# Substitutions in a minibinder against an NmrA-like protein

The starting design was a 79-residue, four-helix minibinder directed at an NmrA-like domain-containing protein from Hypocreomycetidae.

Target: MDDISFFIDMRNNVAALPGSGEVPVVFTHTFDVARFVAAALNLPVWERTSWIIGDRITWNDLAKQAQDVKGIPFHVTHDSIETLKAGVINELPSHPQFYDVYPKEHLQGFIAACGVMCEKGQANFTPERSLNELFPDIRPMTARDVLEKGWAAERE

Starting design: MKDLELIFKALNGQFSPDMLKAMEEAKKTGDIQPILDAYEEIYKDIEEELEDPEVKFFFQIMSEEKVKEFKEAFKEVFK

Here is the predicted structure of the unmutated complex.
């Protein structure tokens, strides 16, 4: 399940972004987690907790990047935080593909809750130290990279 | 929202005491299996802390996918 597809439908050029869309969110791809763990094996000592920041971006910026990737304008709406707190979202055409695994009402409630978390800044963590600082040569995938990779795969 | 925060932290690669022990074992023996197992255990520990049954249901499905993705990715990058 791809968090980006909850809010941005690349196939149909539509997006329903949570709240203002201006609160930054941290995205980290699992591949990059593996890269940083493998690199960290060579450290002489490890901290009890280690953080990885793949990318930090706003939903508004990511929607603009989706338009740039396709060269096509997207229809972008914003779900107010009040709507999201009520468990309501604007359903995207990309959502029904998941209903066989996740009942519709439950998935919509989950997406709405994720949207509230994003608008409240609870997905914008800022640790004092990160593995990124220790391994500056590891360049993690950006949210745009994830968009481009997923869109290329869908076109095939 | 506590449940979603726990999930978000798991997705961003936070190490655990079990992962640190697994890393020591792998460094000593050259066997990465303890790292793979420890990553899976992180998700099981998070699942046990989740309170909302609906969130727990989504997490169980998501965690299986993420654990599979990590195991494949780590085997590729370790070498």
């Amino acid at each position: 399940m791809d968090d980006i597809s909850f809010f941005i439908d690349m196939r149909n050029n539509v997006a329903a972004l949570p709240g203002s869309g201006e609160v930054p969110v941290v995205f980290t791809h699992t591949f990059d987690v593996a890269r940083f763990v493998a690199a960290a094996l060579n450290l002489p000592v490890w901290e009890r907790t280690s953080w990885i920041i793949g990318d930090r971006i706003t939903w508004n910026d990511l929607a603009k990047q989706a338009q740039d990737v396709k060269g096509i304008p997207f229809h972008v709406t914003h779900d107010s935080i009040e709507t999201l707190k009520a468990g309501v979202i604007n359903e995207l055409p990309s959502h029904p593909q998941f209903y066989d695994v996740y009942p519709k009402e439950h998935l919509q409630g989950f997406i709405a809750a994720c949207g509230v978390m994003c608008e409240k800044g609870q997905a914008n963590f800022t640790p004092e130290r990160s593995l990124n600082e220790l391994f500056p040569d590891i360049r993690p995938m950006t949210a745009r990279d994830v968009l481009e990779k997923g869109w290329a795969a869908e076109r095939e | 929202m506590k449940d979603l925060e726990l999930i978000f932290k798991a997705l961003n690669g936070q190490f655990s005491p079990d992962m640190l022990k697994a890393m020591e074992e792998a460094k000593k023996t050259g066997d990465i299996q303890p790292i793979l197992d420890a990553y899976e255990e992180i998700y099981k520990d998070i699942e046990e802390e989740l309170e909302d049954p609906e969130v727990k249901f989504f997490f169980q499905i998501m965690s299986e996918e993420k654990v599979k993705e990590f195991k494949e990715a780590f085997k590729e990058v370790f070498k």

All structures and effects on binding were computed, and none was measured.

The binder's first helix lay across the target's Phe110, Val26 and Phe125, and the following loop set Phe15 against target Val37 and Leu131. The second helix covered target Leu41 and Trp46, and the third also touched Leu41. The long fourth helix ran from target Tyr102 to the helix bearing Thr30 and Ala34.

Each trial changed binder residues in the template, meaning the best design up to that point.

## Trial 1: p.Leu20Asn and p.Phe70Leu

The p.Leu20Asn, p.Phe70Leu variant was predicted to be a stronger binder than the starting design, and became the template. Leu20 had rested against target Trp46 and Arg48, whereas Asn20 only grazed Trp46 and Glu47. Leu70 retained target Thr30 but gave up Val33 and Ala34. These thinner contacts did not explain the gain, although binder Ile7 and Met62 now reached target Phe110.

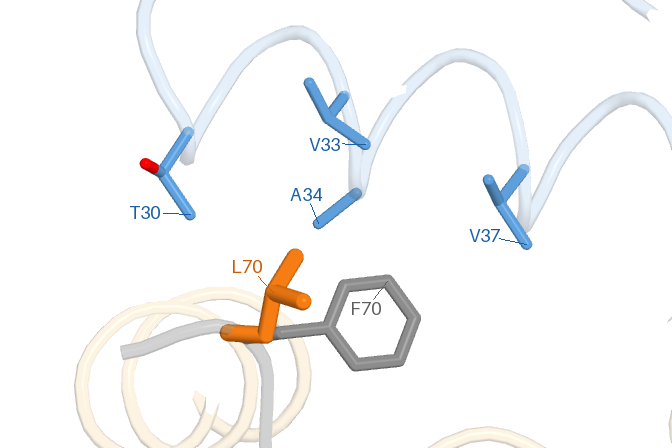
The p.Phe70Leu site, with the old side chain gray, the new one orange, and target Thr30, Val33, Ala34 and Val37 blue. Throughout, dashed lines are the polar contacts of just the one model drawn; only those that persist from model to model count as bonds in the text.

## Trial 2: p.Asn12Ser and p.Glu24Asp

Put simply, p.Asn12Ser with p.Glu24Asp made the modelled binder stick less tightly. Asn12 had hydrogen-bonded to the backbone of target Thr28 and touched Phe125; serine, probably too short, held neither. Asp24 still met target Trp46, making position 12 the likelier cause.

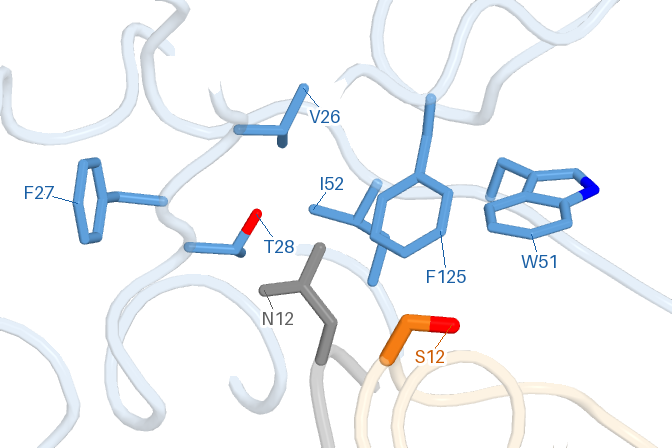
The p.Asn12Ser substitution near target Thr28 and Phe125.

## Trial 3: p.Phe58Val and p.Leu70Thr

Against the target, the p.Phe58Val, p.Leu70Thr variant was predicted to perform worse than the template. Val58 kept target Tyr102, His106 and Phe110 but lost Leu107, while Thr70 scarcely reached target Thr30. Both substitutions removed nonpolar surface, and either could have mattered.

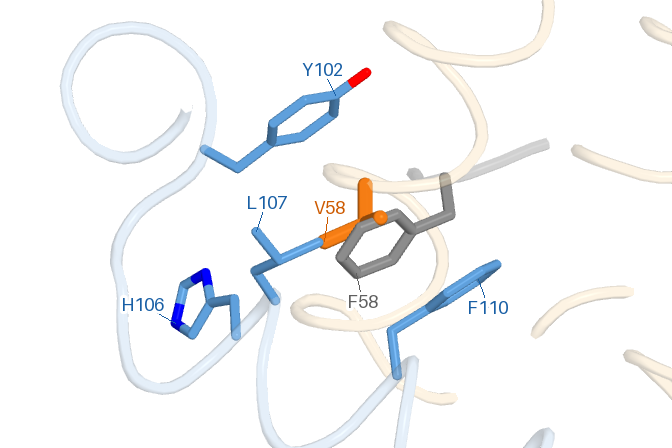
The p.Phe58Val substitution among target Tyr102, His106, Leu107 and Phe110.

## Trial 4: p.Glu69Met and p.Val77Phe

The p.Glu69Met, p.Val77Phe variant was a weaker predicted binder than the template. Met69 still touched target Thr30 but lost the hydrogen bond that glutamate had made to it. Phe77 met the same target residues as valine, Phe31, Ala34 and Arg35, so its bulk apparently offered little compensation.

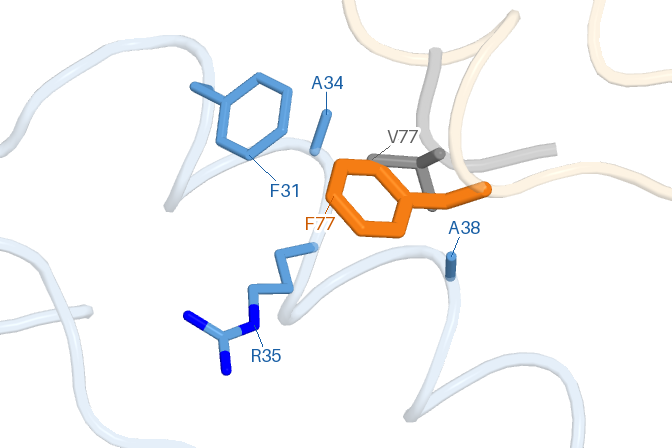
The p.Val77Phe substitution beside target Phe31, Ala34 and Arg35.

## Trial 5: p.Ile35Arg and p.Ala73Met

Together, p.Ile35Arg and p.Ala73Met made the modelled binder stick far less tightly. Position 35 shifted from target Val37 to Leu41, bringing a charge to a hydrophobic patch. Met73, like alanine, lay against target Thr30 and Phe31. Poor solvation of the arginine or crowding by the methionine could have been responsible.

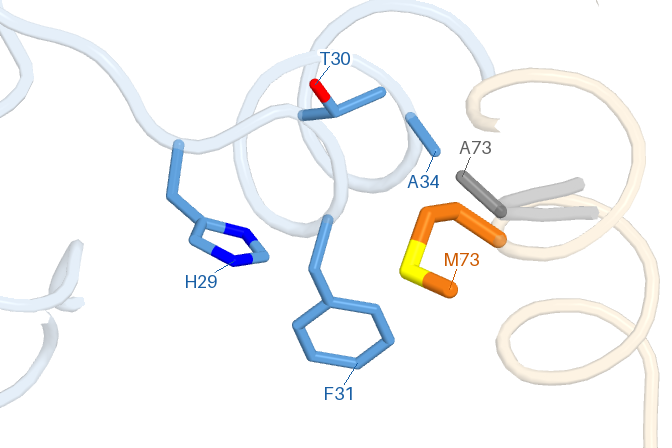
The p.Ala73Met substitution beside target Thr30 and Phe31.

## Trial 6: p.Asn20Leu and p.Phe57Glu

The p.Asn20Leu, p.Phe57Glu variant performed worse than the template in the prediction. The restored Leu20 settled against target Trp46, but Glu57 lost phenylalanine's contact with target Tyr102. A carboxylate was probably a poor replacement for a ring there, though the reversion may also have contributed.

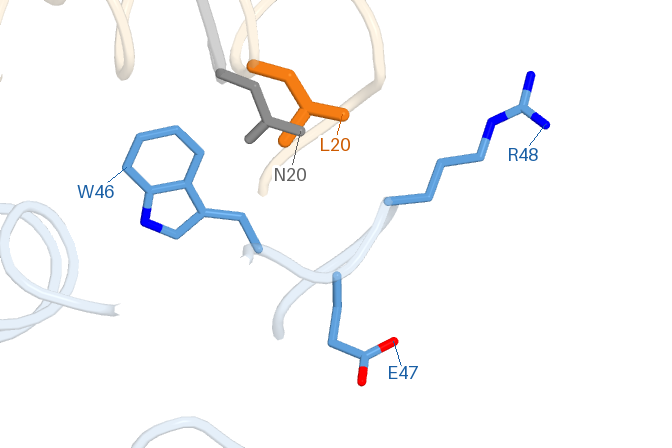
The p.Asn20Leu substitution near target Trp46, Glu47 and Arg48.

## Trial 7: p.Lys9Arg and p.Pro17Glu

The p.Lys9Arg, p.Pro17Glu variant was predicted to be a stronger binder, and became the template. Arg9 kept lysine's contacts with target Trp51 and Phe125, rings that may suit its flat guanidinium group. Glu17 touched target Arg48 more lightly than proline had, but supplied an opposite charge and formed a salt bridge in later models. Neither substitution was tested alone.

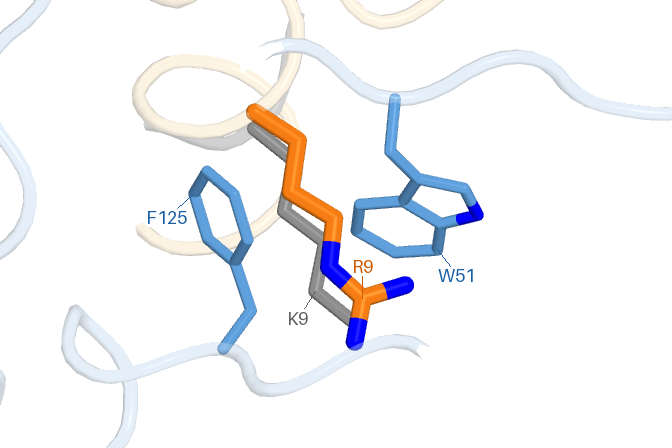
The p.Lys9Arg substitution beside target Trp51 and Phe125.

## Trial 8: p.Phe8Tyr and p.Phe57Tyr

Put simply, p.Phe8Tyr with p.Phe57Tyr made the modelled binder stick more tightly, and both were carried forward. Tyr8 lost target Val25 but kept Val26, Met117, Ala123 and Phe125, and added a hydrogen bond to the Val26 backbone. Tyr57 met target Tyr102 as phenylalanine had. The new bond was a plausible source of the gain, since a hydroxyl can satisfy an otherwise sheltered backbone group.

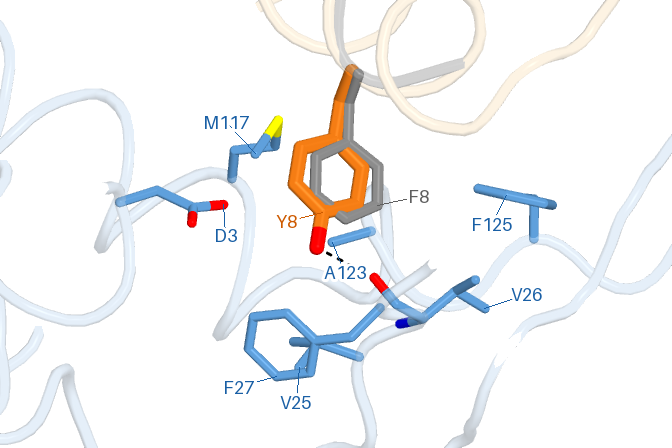
The p.Phe8Tyr substitution among target Val26, Met117, Ala123 and Phe125.

## Trial 9: p.Phe15Leu and p.Phe58Val

Against the target, the p.Phe15Leu, p.Phe58Val variant was predicted to perform on par with the template, which was retained. Leu15 exchanged target Leu131 for Ile52, keeping Val37 and the backbone bond to Ser50. Val58 exchanged target Leu107 for His106. New hydrogen bonds from binder Asn12 and Gly13, including one to target Ile52, may have offset the smaller side chains.

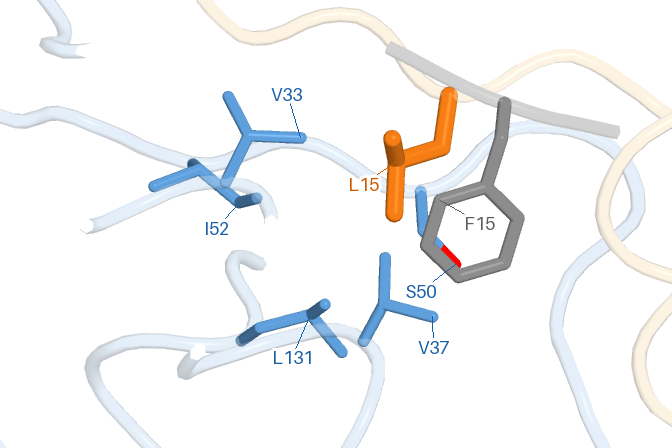
The p.Phe15Leu substitution near target Val37, Ser50, Ile52 and Leu131.

## Trial 10: p.Phe15Leu and p.Val55Ile

The p.Phe15Leu, p.Val55Ile variant was a weaker predicted binder than the template. Leu15 again lost target Leu131, this time without gaining Ile52. Neither valine nor isoleucine at position 55 engaged the target consistently, so the reduced filling at position 15 seemed the likelier cause.

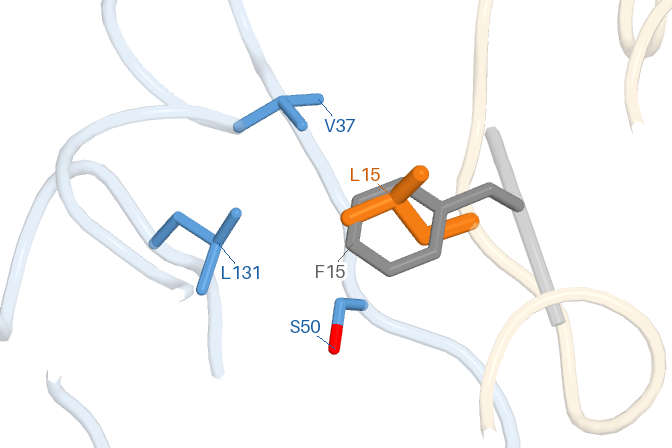
The p.Phe15Leu substitution beside target Val37, Ser50 and Leu131.

## Trial 11: p.Phe15Leu and p.Glu54Asp

Combining p.Phe15Leu with p.Glu54Asp made the modelled binder stick less tightly. Asp54 preserved glutamate's hydrogen bond to target His106, while Leu15 once more fell short of target Leu131. Backbone bonds to target Leu41 and Glu47 also disappeared. Across its pairings, leucine seemed tolerable at best.

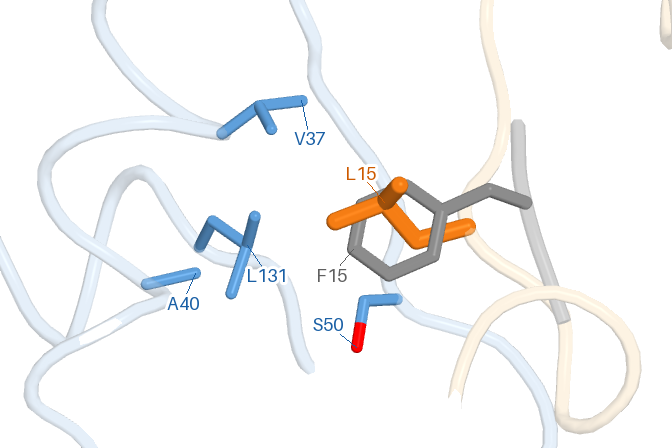
The p.Phe15Leu substitution near target Val37, Ala40, Ser50 and Leu131.

## Trial 12: p.Tyr8Leu and p.Glu24Val

The p.Tyr8Leu, p.Glu24Val variant was predicted to perform far worse than the template. Leu8 retained target Met117, Ala123 and Phe125 but lost Val26 altogether, hydrogen bond included. Val24 still touched target Trp46. This suggested that position 8 needed reach and a polar tip as well as hydrophobicity.

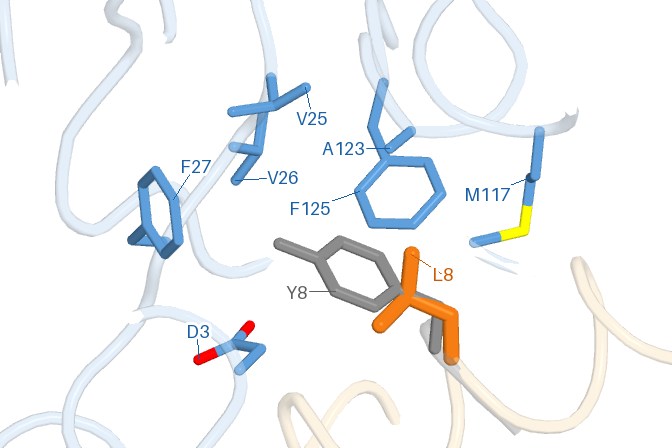
The p.Tyr8Leu substitution among target Val26, Met117, Ala123 and Phe125.

## Trial 13: p.Lys27Trp and p.Phe58Leu

The p.Lys27Trp, p.Phe58Leu variant was computed to be a weaker binder than the template. Lys27 had touched target Trp46 and hydrogen-bonded to the backbones of Leu41 and Leu43, where a helix ends and carbonyls suit a positive amine. Trp27 kept only a nonpolar contact with Leu41. Leu58 retained target Tyr102 and Phe110 but lost Leu107.

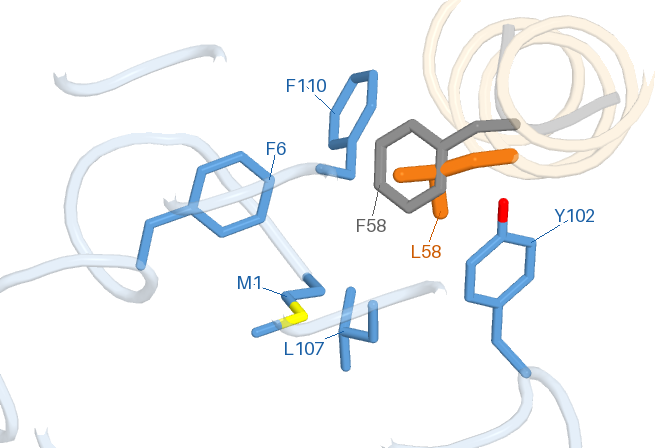
The p.Phe58Leu substitution beside target Tyr102, Leu107 and Phe110.

## Trial 14: p.Met23Leu and p.Glu65Arg

With p.Met23Leu and p.Glu65Arg, the modelled binder stuck about as tightly as before, and the template stood. Leu23 kept target Leu41 and Trp46 but lost Ala40. Arg65 gave up glutamate's hydrogen bond to the backbone of target Met1. That bond, at a presumably mobile chain end, may have been worth little.

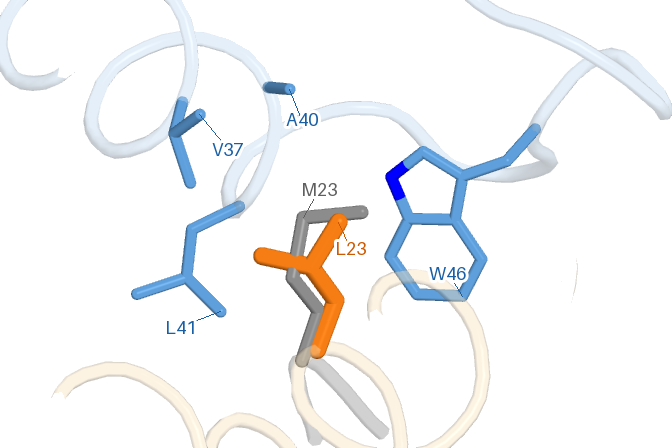
The p.Met23Leu substitution near target Ala40, Leu41 and Trp46.

## Trial 15: p.Met1Trp and p.Phe58Ala

Against the target, the p.Met1Trp, p.Phe58Ala variant was predicted to perform far worse than the template. Binder residue 1 only brushed target Gln122, and as tryptophan also Lys120. Ala58 kept target Phe110 but lost Tyr102 and Leu107, and binder Glu54 lost its bond to target His106. A methyl group probably left this hydrophobic site underfilled.

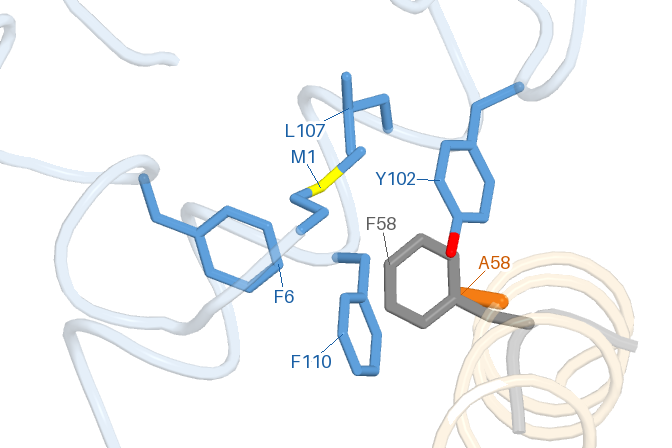
The p.Phe58Ala substitution among target Tyr102, Leu107 and Phe110.

## Trial 16: p.Glu17Gln and p.Glu65Leu

The p.Glu17Gln, p.Glu65Leu variant was a weaker predicted binder than the template. Neutral Gln17 stayed against target Arg48 and gained a backbone bond, but lost the salt bridge. Leu65 let go of target Met1. Because Arg65 had lost the same contact without evident cost, the missing charge at position 17 was the likelier explanation.

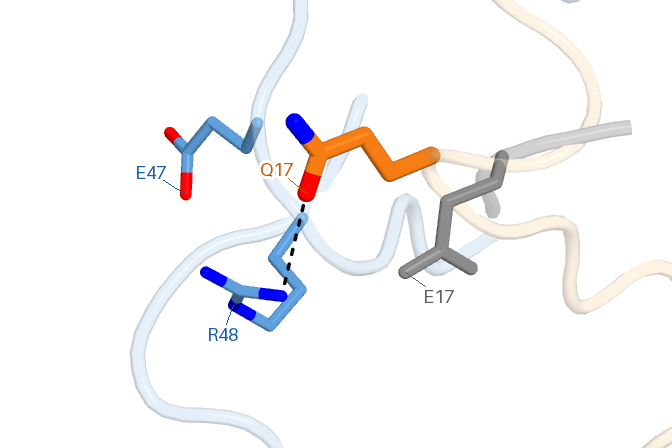
The p.Glu17Gln substitution beside target Glu47 and Arg48.

## Trial 17: p.Lys27Trp and p.Tyr39Ile

Put simply, p.Lys27Trp with p.Tyr39Ile made the modelled binder stick far less tightly. Trp27 again forfeited lysine's backbone bonds, and merely skimmed target Leu41 and Asn42. The shorter Ile39 no longer reached target Val33 and Val37, which tyrosine had covered. The two losses probably compounded along the same target helix.

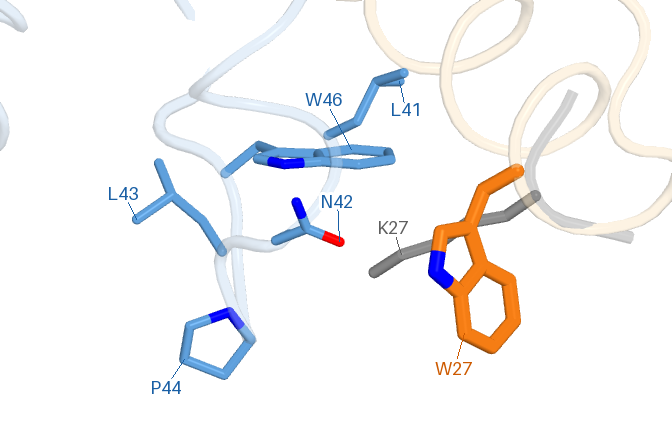
The p.Lys27Trp substitution near target Leu41, Asn42, Leu43 and Trp46.

## The final design

The best design came from trial 8 and carried p.Phe8Tyr, p.Lys9Arg, p.Pro17Glu, p.Leu20Asn, p.Phe57Tyr and p.Phe70Leu. It was predicted to bind far better than the starting design, with a confidently modelled interface.

Final design: MKDLELIYRALNGQFSEDMNKAMEEAKKTGDIQPILDAYEEIYKDIEEELEDPEVKYFFQIMSEEKVKELKEAFKEVFK

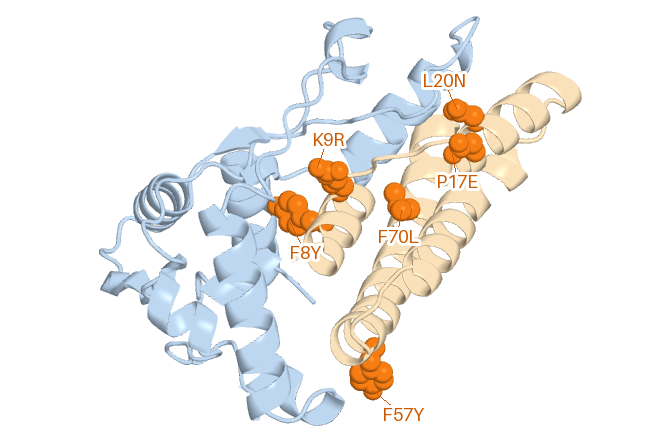
The final complex, with the target pale blue, the binder pale orange, and side chains differing from the start as orange spheres.

## What the target wanted from a binder

Because substitutions came in pairs, preferences at single positions remained inferences. The predictions favored aromatic binder residues at the main hydrophobic sites: Tyr8 beside target Val26 and Phe125, Phe15 against Val37 and Leu131, Tyr39 over Val33 and Val37, and Tyr57 and Phe58 around Tyr102 and Phe110. Smaller aliphatic residues at positions 8, 15, 39 and 58 at best broke even.

The predictions also favored polar groups with specific partners. Binder Asn12 bonded to target Thr28, Glu17 to Arg48, Asn20 to the Glu47 backbone, Lys27 to the Leu41 and Leu43 backbones, and Glu69 to Thr30, while Arg9 lay against target Trp51. Binder positions 23 and 65 appeared more forgiving.

The changes to avoid, on these predictions, were shortening Asn12, removing the charge from Glu17 or Glu69, placing tryptophan at 27, introducing charge at 35 or 57, and adding bulk at 73 or 77.